Side-chain replacements in a minibinder against a RelE/StbE family toxin

The target is an addiction module toxin of the RelE/StbE family, from Pseudomonadota. Its site combines a helical surface with neighboring strands and loops, which an 83-residue minibinder approaches with its first two helices.

Target sequence: MKLVWTRLASLDREEIREYIAQDNLAAALALDELMSEKAGWLADHPELGRSGRVTGMREMVAHRHYMLIYDVIGHSLRILRVLHAARQWPPF

Starting binder sequence: MKELEEMKKDLRIFRKMAKIFIKLHKKWVENGRDPRGKRKLEILRDMMMDNYLYFKEKYKDAPGGKEIAEKLKEALEIVRALQ

In silico complex, binder last:
Amino acid sequence: MKLVWTRLASLDREEIREYIAQDNLAAALALDELMSEKAGWLADHPELGRSGRVTGMREMVAHRHYMLIYDVIGHSLRILRVLHAARQWPPF
Amino acid sequence: MKELEEMKKDLRIFRKMAKIFIKLHKKWVENGRDPRGKRKLEILRDMMMDNYLYFKEKYKDAPGGKEIAEKLKEALEIVRALQ
């Protein structure tokens, strides 16, 4: 399945990289690469995310502190957001 | 009871991840343990570990949450035992 990072998800990745890079650039790049690899794996097995509370969206924990929010449209798996696990989403 | 349904769903999905891992591991061994296949298995195993830790914390105070965490751990340990 084709993997697509939306603009918002790409901005989420940049924000995470910048936040971590303030302390450790190598760790920031390593985490970003790992999340990208997990998204690729998820694109091969899109059924493994849980259904989210928002209709049509699914969730996968990609890291202890980060969650991928995605949907499947046609033959594309689209990463919509990369959220902190400590921030509830949806908040209800 | 709604929380119990969510925990059961999470467990079913986690066990499915374990079944996929076992299938891919068998294929990887049959293909001569190539490096690309090894990396795919490592990514899934790492993802399963992170999911386990997340759900263990999420449900730590839920009725039946400790039992769910133990069942998640059982599935993870099967995967971690495969070389």

The structures and all effects on binding described here are computed, not measured. Each mutant carries one or more replacements in the binder and is compared with the baseline, meaning the best design up to that point.

1. Modelled with the target, the I20N mutant seems a weaker binder. In helix 1, Ile20 rests against the target's Trp41, His45 and Leu48, whereas the mutant cannot be placed reliably. A polar amide is probably a poor cover for this largely hydrophobic patch.

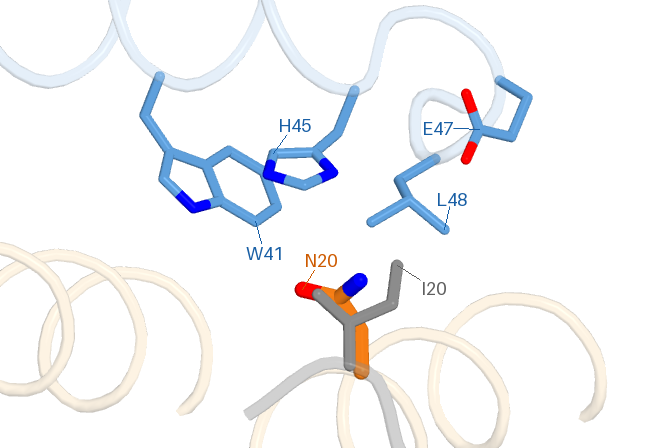
I20N beside target Trp41, His45, Glu47 and Leu48, with the old side chain gray, the new one orange and target residues blue. These views use one predicted model apiece and draw its polar contacts as dashes; only those that persist from model to model count as bonds in the text.

2. For R39M, the predicted binding verdict is unfavorable. Arg39, in helix 2, forms a salt bridge with target Glu37. No dependable complex emerges with methionine, which presumably suffers from having neither a charge nor a hydrogen-bond donor to offer the carboxylate.

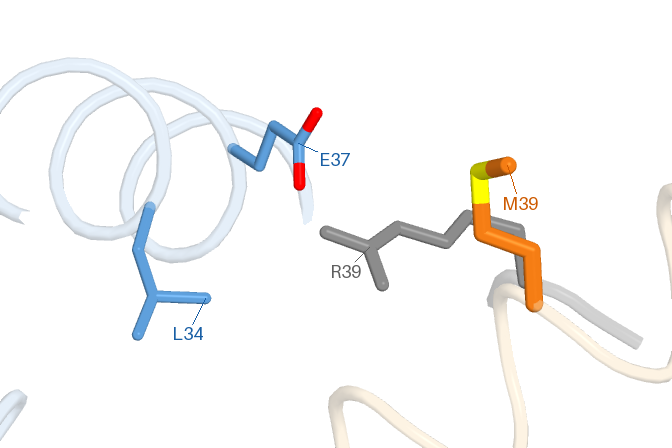
R39M with target Leu34 and Glu37.

3. The M47E mutant is predicted to bind far less strongly than the baseline. Met47 of helix 2 lies among the target's Lys38, Trp41 and Met60. The mutant's placement is uncertain, but burying a carboxylate here likely costs more than the nearby lysine could repay.

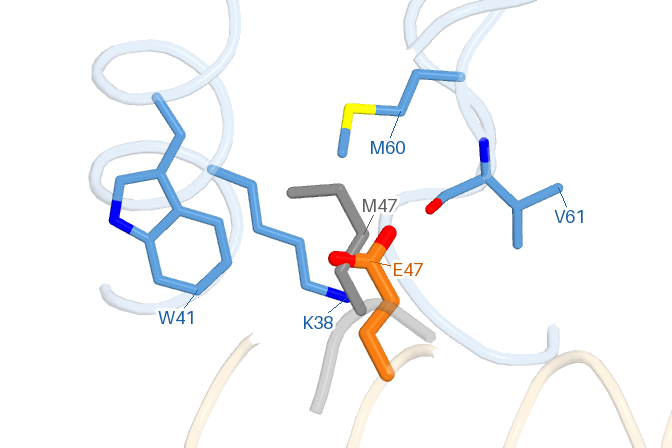
M47E among target Lys38, Trp41, Met60 and Val61.

4. With I43Y, the binder's computed hold on the target is looser. Ile43 in helix 2 fits against target Glu37, Lys38 and Trp41. Tyrosine may be too large for that space, though there is no trustworthy model of the mutant complex to confirm it.

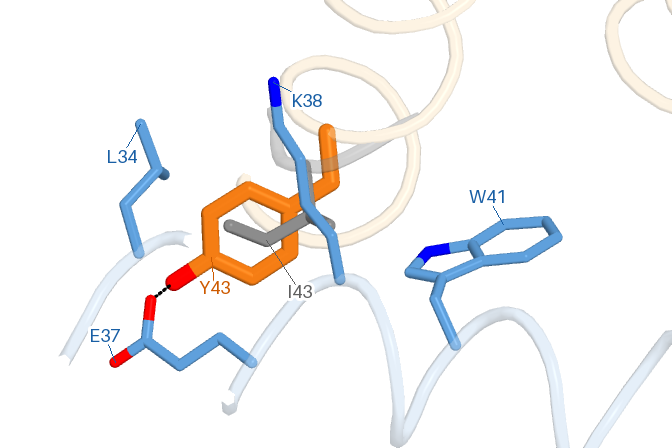
I43Y facing target Leu34, Glu37, Lys38 and Trp41.

5. Against the baseline, E6P roughly ties on predicted affinity. Glu6 only grazes target Arg50, and proline makes no lasting contact. There seems little to lose, and a site this early in helix 1 may forgive a helix breaker. Glu6 stays.

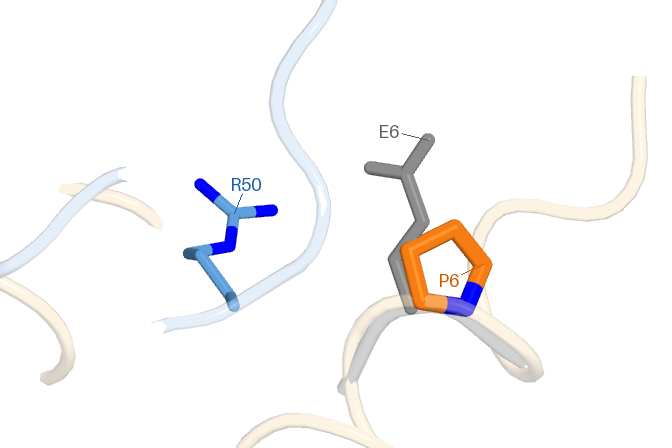
E6P near target Arg50.

6. In the modelled complex, L44W appears to weaken binding. Leu44 of helix 2 leans on target Trp41, and the mutant finds no convincing arrangement. Tryptophan is also hydrophobic, so its bulk is the likelier problem.

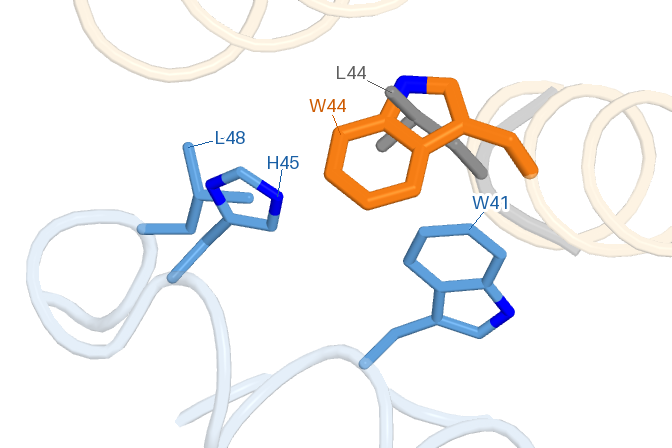
L44W with target Trp41, His45 and Leu48.

7. The computed verdict on L44Y is unfavorable. A smaller ring now replaces the leucine touching target Trp41, yet the binding geometry again stays unresolved. Both results suggest that this position has room for a compact aliphatic group and little more.

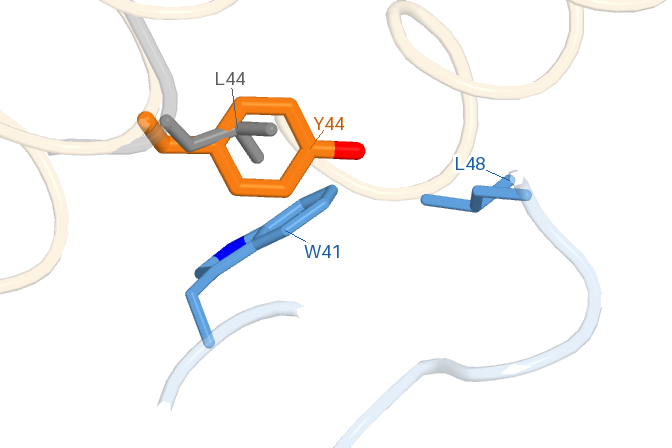
L44Y beside target Trp41 and Leu48.

8. The L24H mutant is expected to bind far more strongly than the baseline. Leu24 in helix 1 merely brushes target His45, while histidine settles against target Trp41. Binder Leu53 also picks up target Arg64. A flat ring plausibly suits the indole better than a branched chain does. This mutant becomes the baseline.

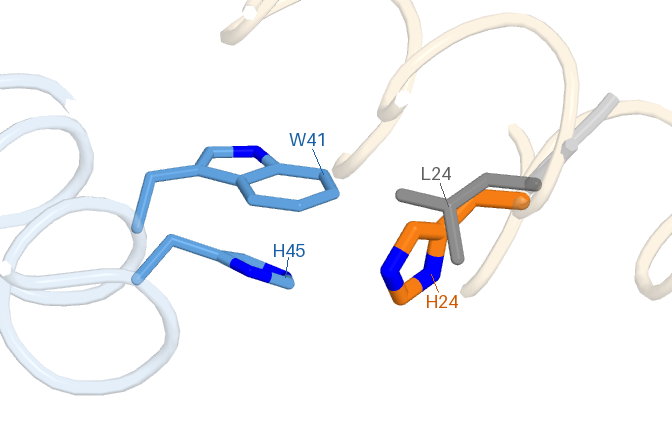
L24H next to target Trp41 and His45.

9. D46Y loosens the binder's predicted hold. Asp46 in helix 2 sits against target Lys38 and forms a salt bridge with it, whereas tyrosine only skims that lysine and target Leu34. Binder Met17 also loses touch with target Met60. The ring apparently gives up a polar interaction without supplying useful packing.

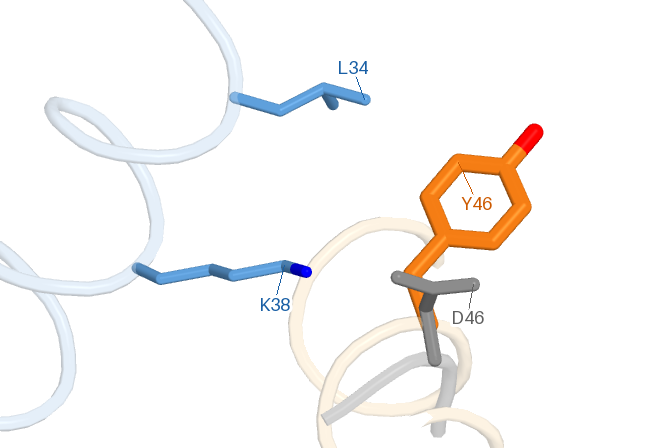
D46Y with target Leu34 and Lys38.

10. Against the baseline, K9E wins on predicted affinity. In helix 1, Lys9 lightly touches target Ser51, and glutamate makes only glancing contact with target Arg50 and Ser51. Binder Glu6 and Ile20 gain packing against target Arg50 and Trp41 respectively, while binder Met17 leaves target Met60, and binder Asp50 and Leu53 lose packing with target Arg64. These mixed shifts give no clear explanation, but reversing a positive charge near an arginine probably helps. K9E is carried forward.

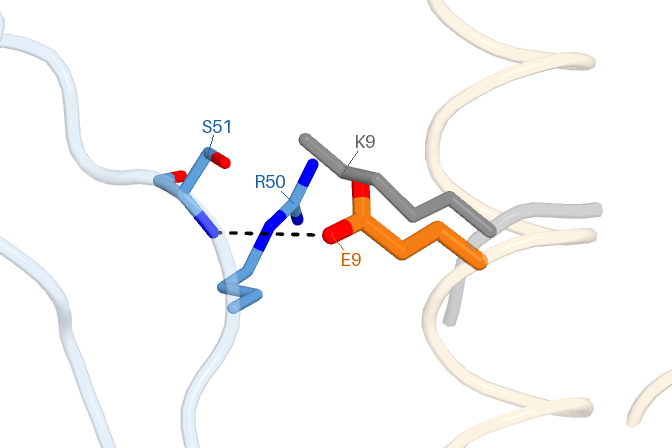
K9E near target Arg50 and Ser51.

11. Modelled with the target, K16L seems about the same as a binder. In this baseline, Lys16 of helix 1 lies along target Glu47. Leucine keeps that contact and adds target Leu48, and binder Tyr54 meets target Met67. The extra packing brings no evident benefit, so Lys16 remains.

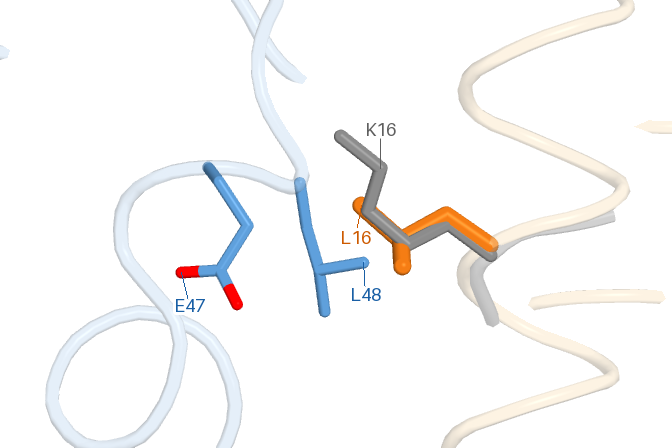
K16L alongside target Glu47 and Leu48.

12. For H24K, the predicted verdict on binding is unfavorable. Both side chains contact target Trp41, and binder Asp50 and Leu53 even regain packing with target Arg64. The kind of contact presumably matters, with a flexible, charged chain serving less well here than a ring.

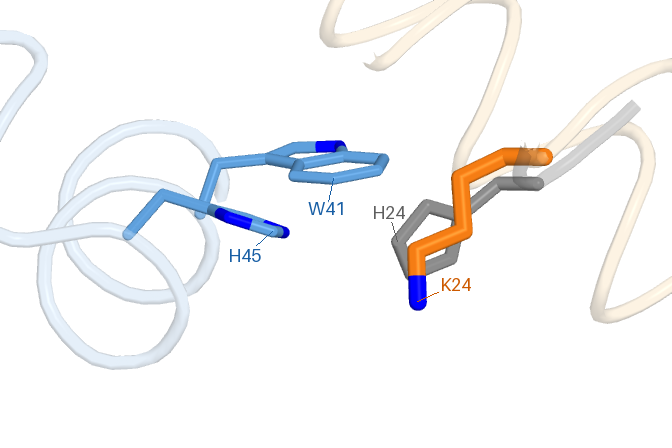
H24K with target Trp41 and His45.

13. The D46F/M47Q/N51M mutant is computed to bind far less strongly than the baseline. All three replacements lie in helix 2. Phe46 trades the salt bridge to target Lys38 for contact with target Leu34. Gln47 preserves methionine's packing against target Lys38 and Met60, adding hydrogen bonds to that lysine and the backbone of target Val61. Met51 still touches this valine but loses asparagine's hydrogen bond to its backbone. The new bonds evidently do not compensate, though no single replacement can be blamed.

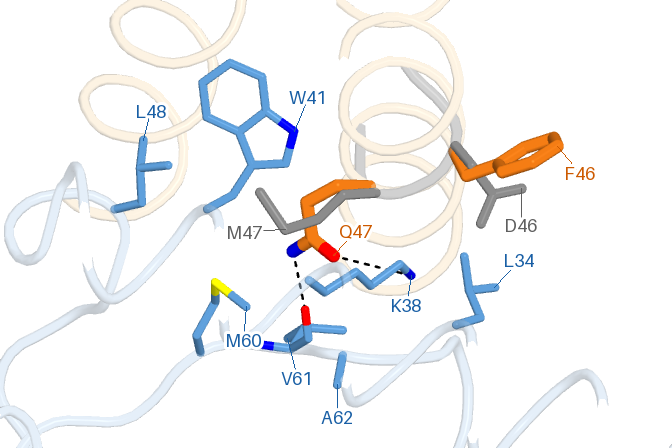
M47Q and D46F amid target Leu34, Lys38, Trp41, Met60 and Val61.

14. R39Y leaves the modelled hold neither tighter nor looser. In place of arginine's salt bridge, tyrosine lies against target Glu37 and hydrogen-bonds to target Glu33, while binder Ile20 loses contact with target Trp41. Taken with R39M, this suggests that the acidic patch needs a polar partner, charged or not. The baseline keeps Arg39.

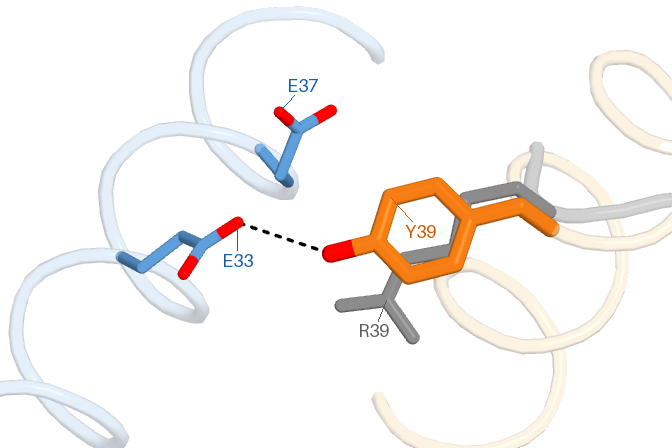
R39Y facing target Glu33 and Glu37.

15. I43V beats the baseline on computed affinity. Valine retains isoleucine's contacts with target Glu37, Lys38 and Trp41 and, although smaller, adds target Leu34. It may let helix 2 seat more snugly, which would also fit the result with tyrosine. I43V joins the baseline.

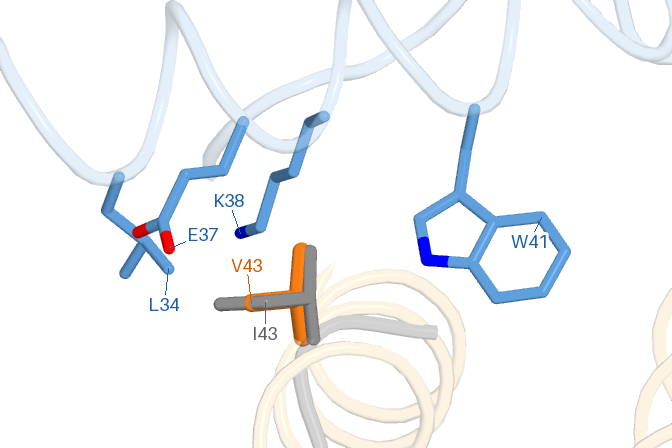
I43V among target Leu34, Glu37, Lys38 and Trp41.

16. In complex with the target, F14M/K40R/D46S is modelled as a stronger binder. Neither residue at position 14 in helix 1 consistently touches the target. In helix 2, Arg40 does what lysine did, contacting target Trp41, making a backbone hydrogen bond with it and forming a salt bridge with target Asp44. Ser46 swaps the salt bridge to target Lys38 for a hydrogen bond. Elsewhere, binder Glu9 and Phe55 close onto target Arg50, and that glutamate hydrogen-bonds to target Ser51. The credit cannot be divided, and all three replacements are kept.

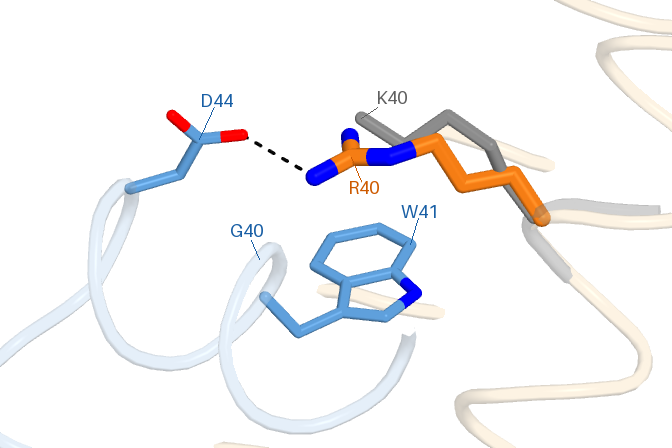
K40R beside target Gly40, Trp41 and Asp44.

17. Looking at I20L/R40T/K58Q, the computed verdict is unfavorable. Leu20 keeps target His45 and Leu48 but loses Trp41, and Thr40 stays on that tryptophan but gives up the salt bridge to target Asp44. Gln58, in helix 2, removes a like charge near target Arg50 and makes no stable contact. Binder Tyr59 loses its hydrogen bond to that arginine, while binder Met47 gains target Trp41. The losses seem to outweigh any relief of repulsion, but their individual shares are unknown.

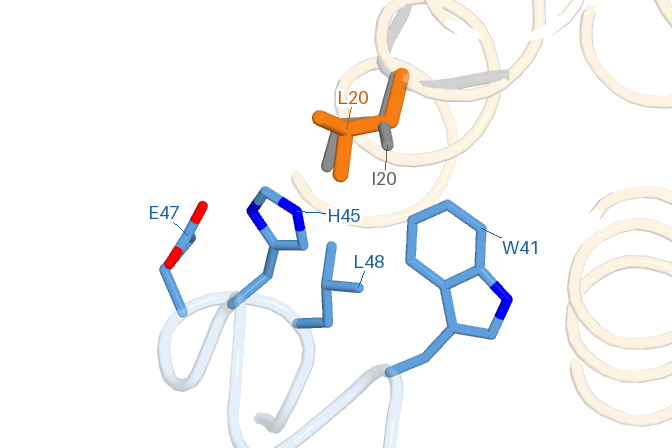
I20L with target Trp41, His45, Glu47 and Leu48.

18. The H24F mutant is predicted to bind about as strongly as the baseline. Phenylalanine rests on target Trp41 as histidine does. Since leucine and lysine fare worse, the aromatic ring is probably the useful feature. His24 is retained.

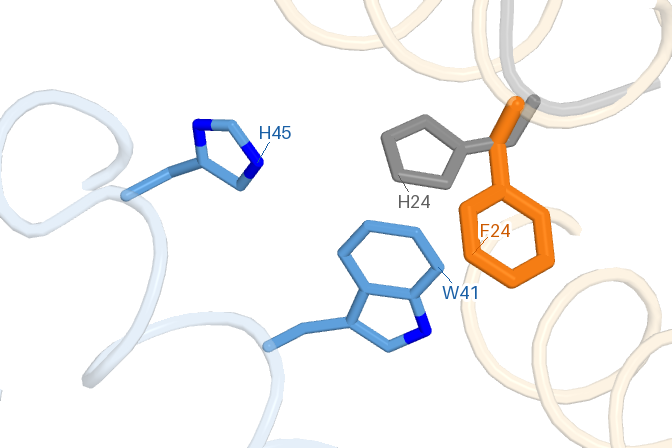
H24F beside target Trp41 and His45.

The best design overall is mutant 16, which carries K9E/F14M/L24H/K40R/I43V/D46S. It is predicted to bind far better than the start, and its interface is modelled with confidence.

Final binder sequence: MKELEEMKEDLRIMRKMAKIFIKHHKKWVENGRDPRGKRRLEVLRSMMMDNYLYFKEKYKDAPGGKEIAEKLKEALEIVRALQ

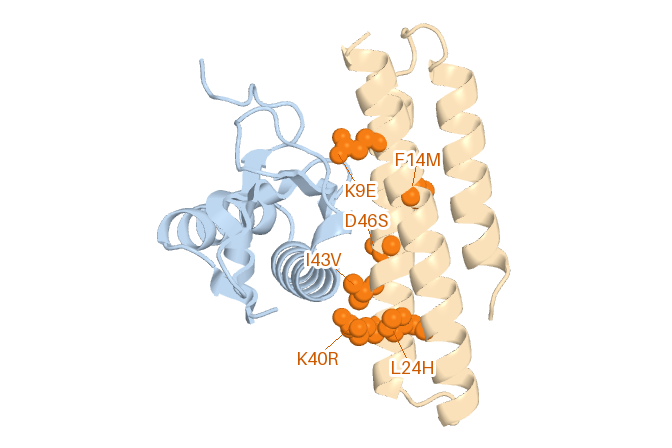
The whole final complex, with the target pale blue, the binder pale orange and side chains that differ from the start as orange spheres.

So what does this target want? The predictions favor close, uncrowded packing around its Trp41, Leu48 and Met60. On the binder, that means a histidine or phenylalanine ring at 24, a small branched valine at 43, and hydrophobic Ile20, Leu44 and Met47. Binder Asn51 and Tyr54 extend the modelled interface to the strand at target Val61, although neither is tested alone.

Around that core, the predictions favor complementary polar groups on the binder: arginine or tyrosine at 39 for target Glu37, a long positive side chain at 40 for target Asp44, a small polar one at 46 for target Lys38, and glutamate over lysine at 9, near target Arg50. The evidence for position 40 and for Ser46 comes only from combined replacements. They disfavor bulky aromatics at binder positions 43, 44 and 46, asparagine at 20, lysine at 24, methionine at 39 and, especially, glutamate at 47.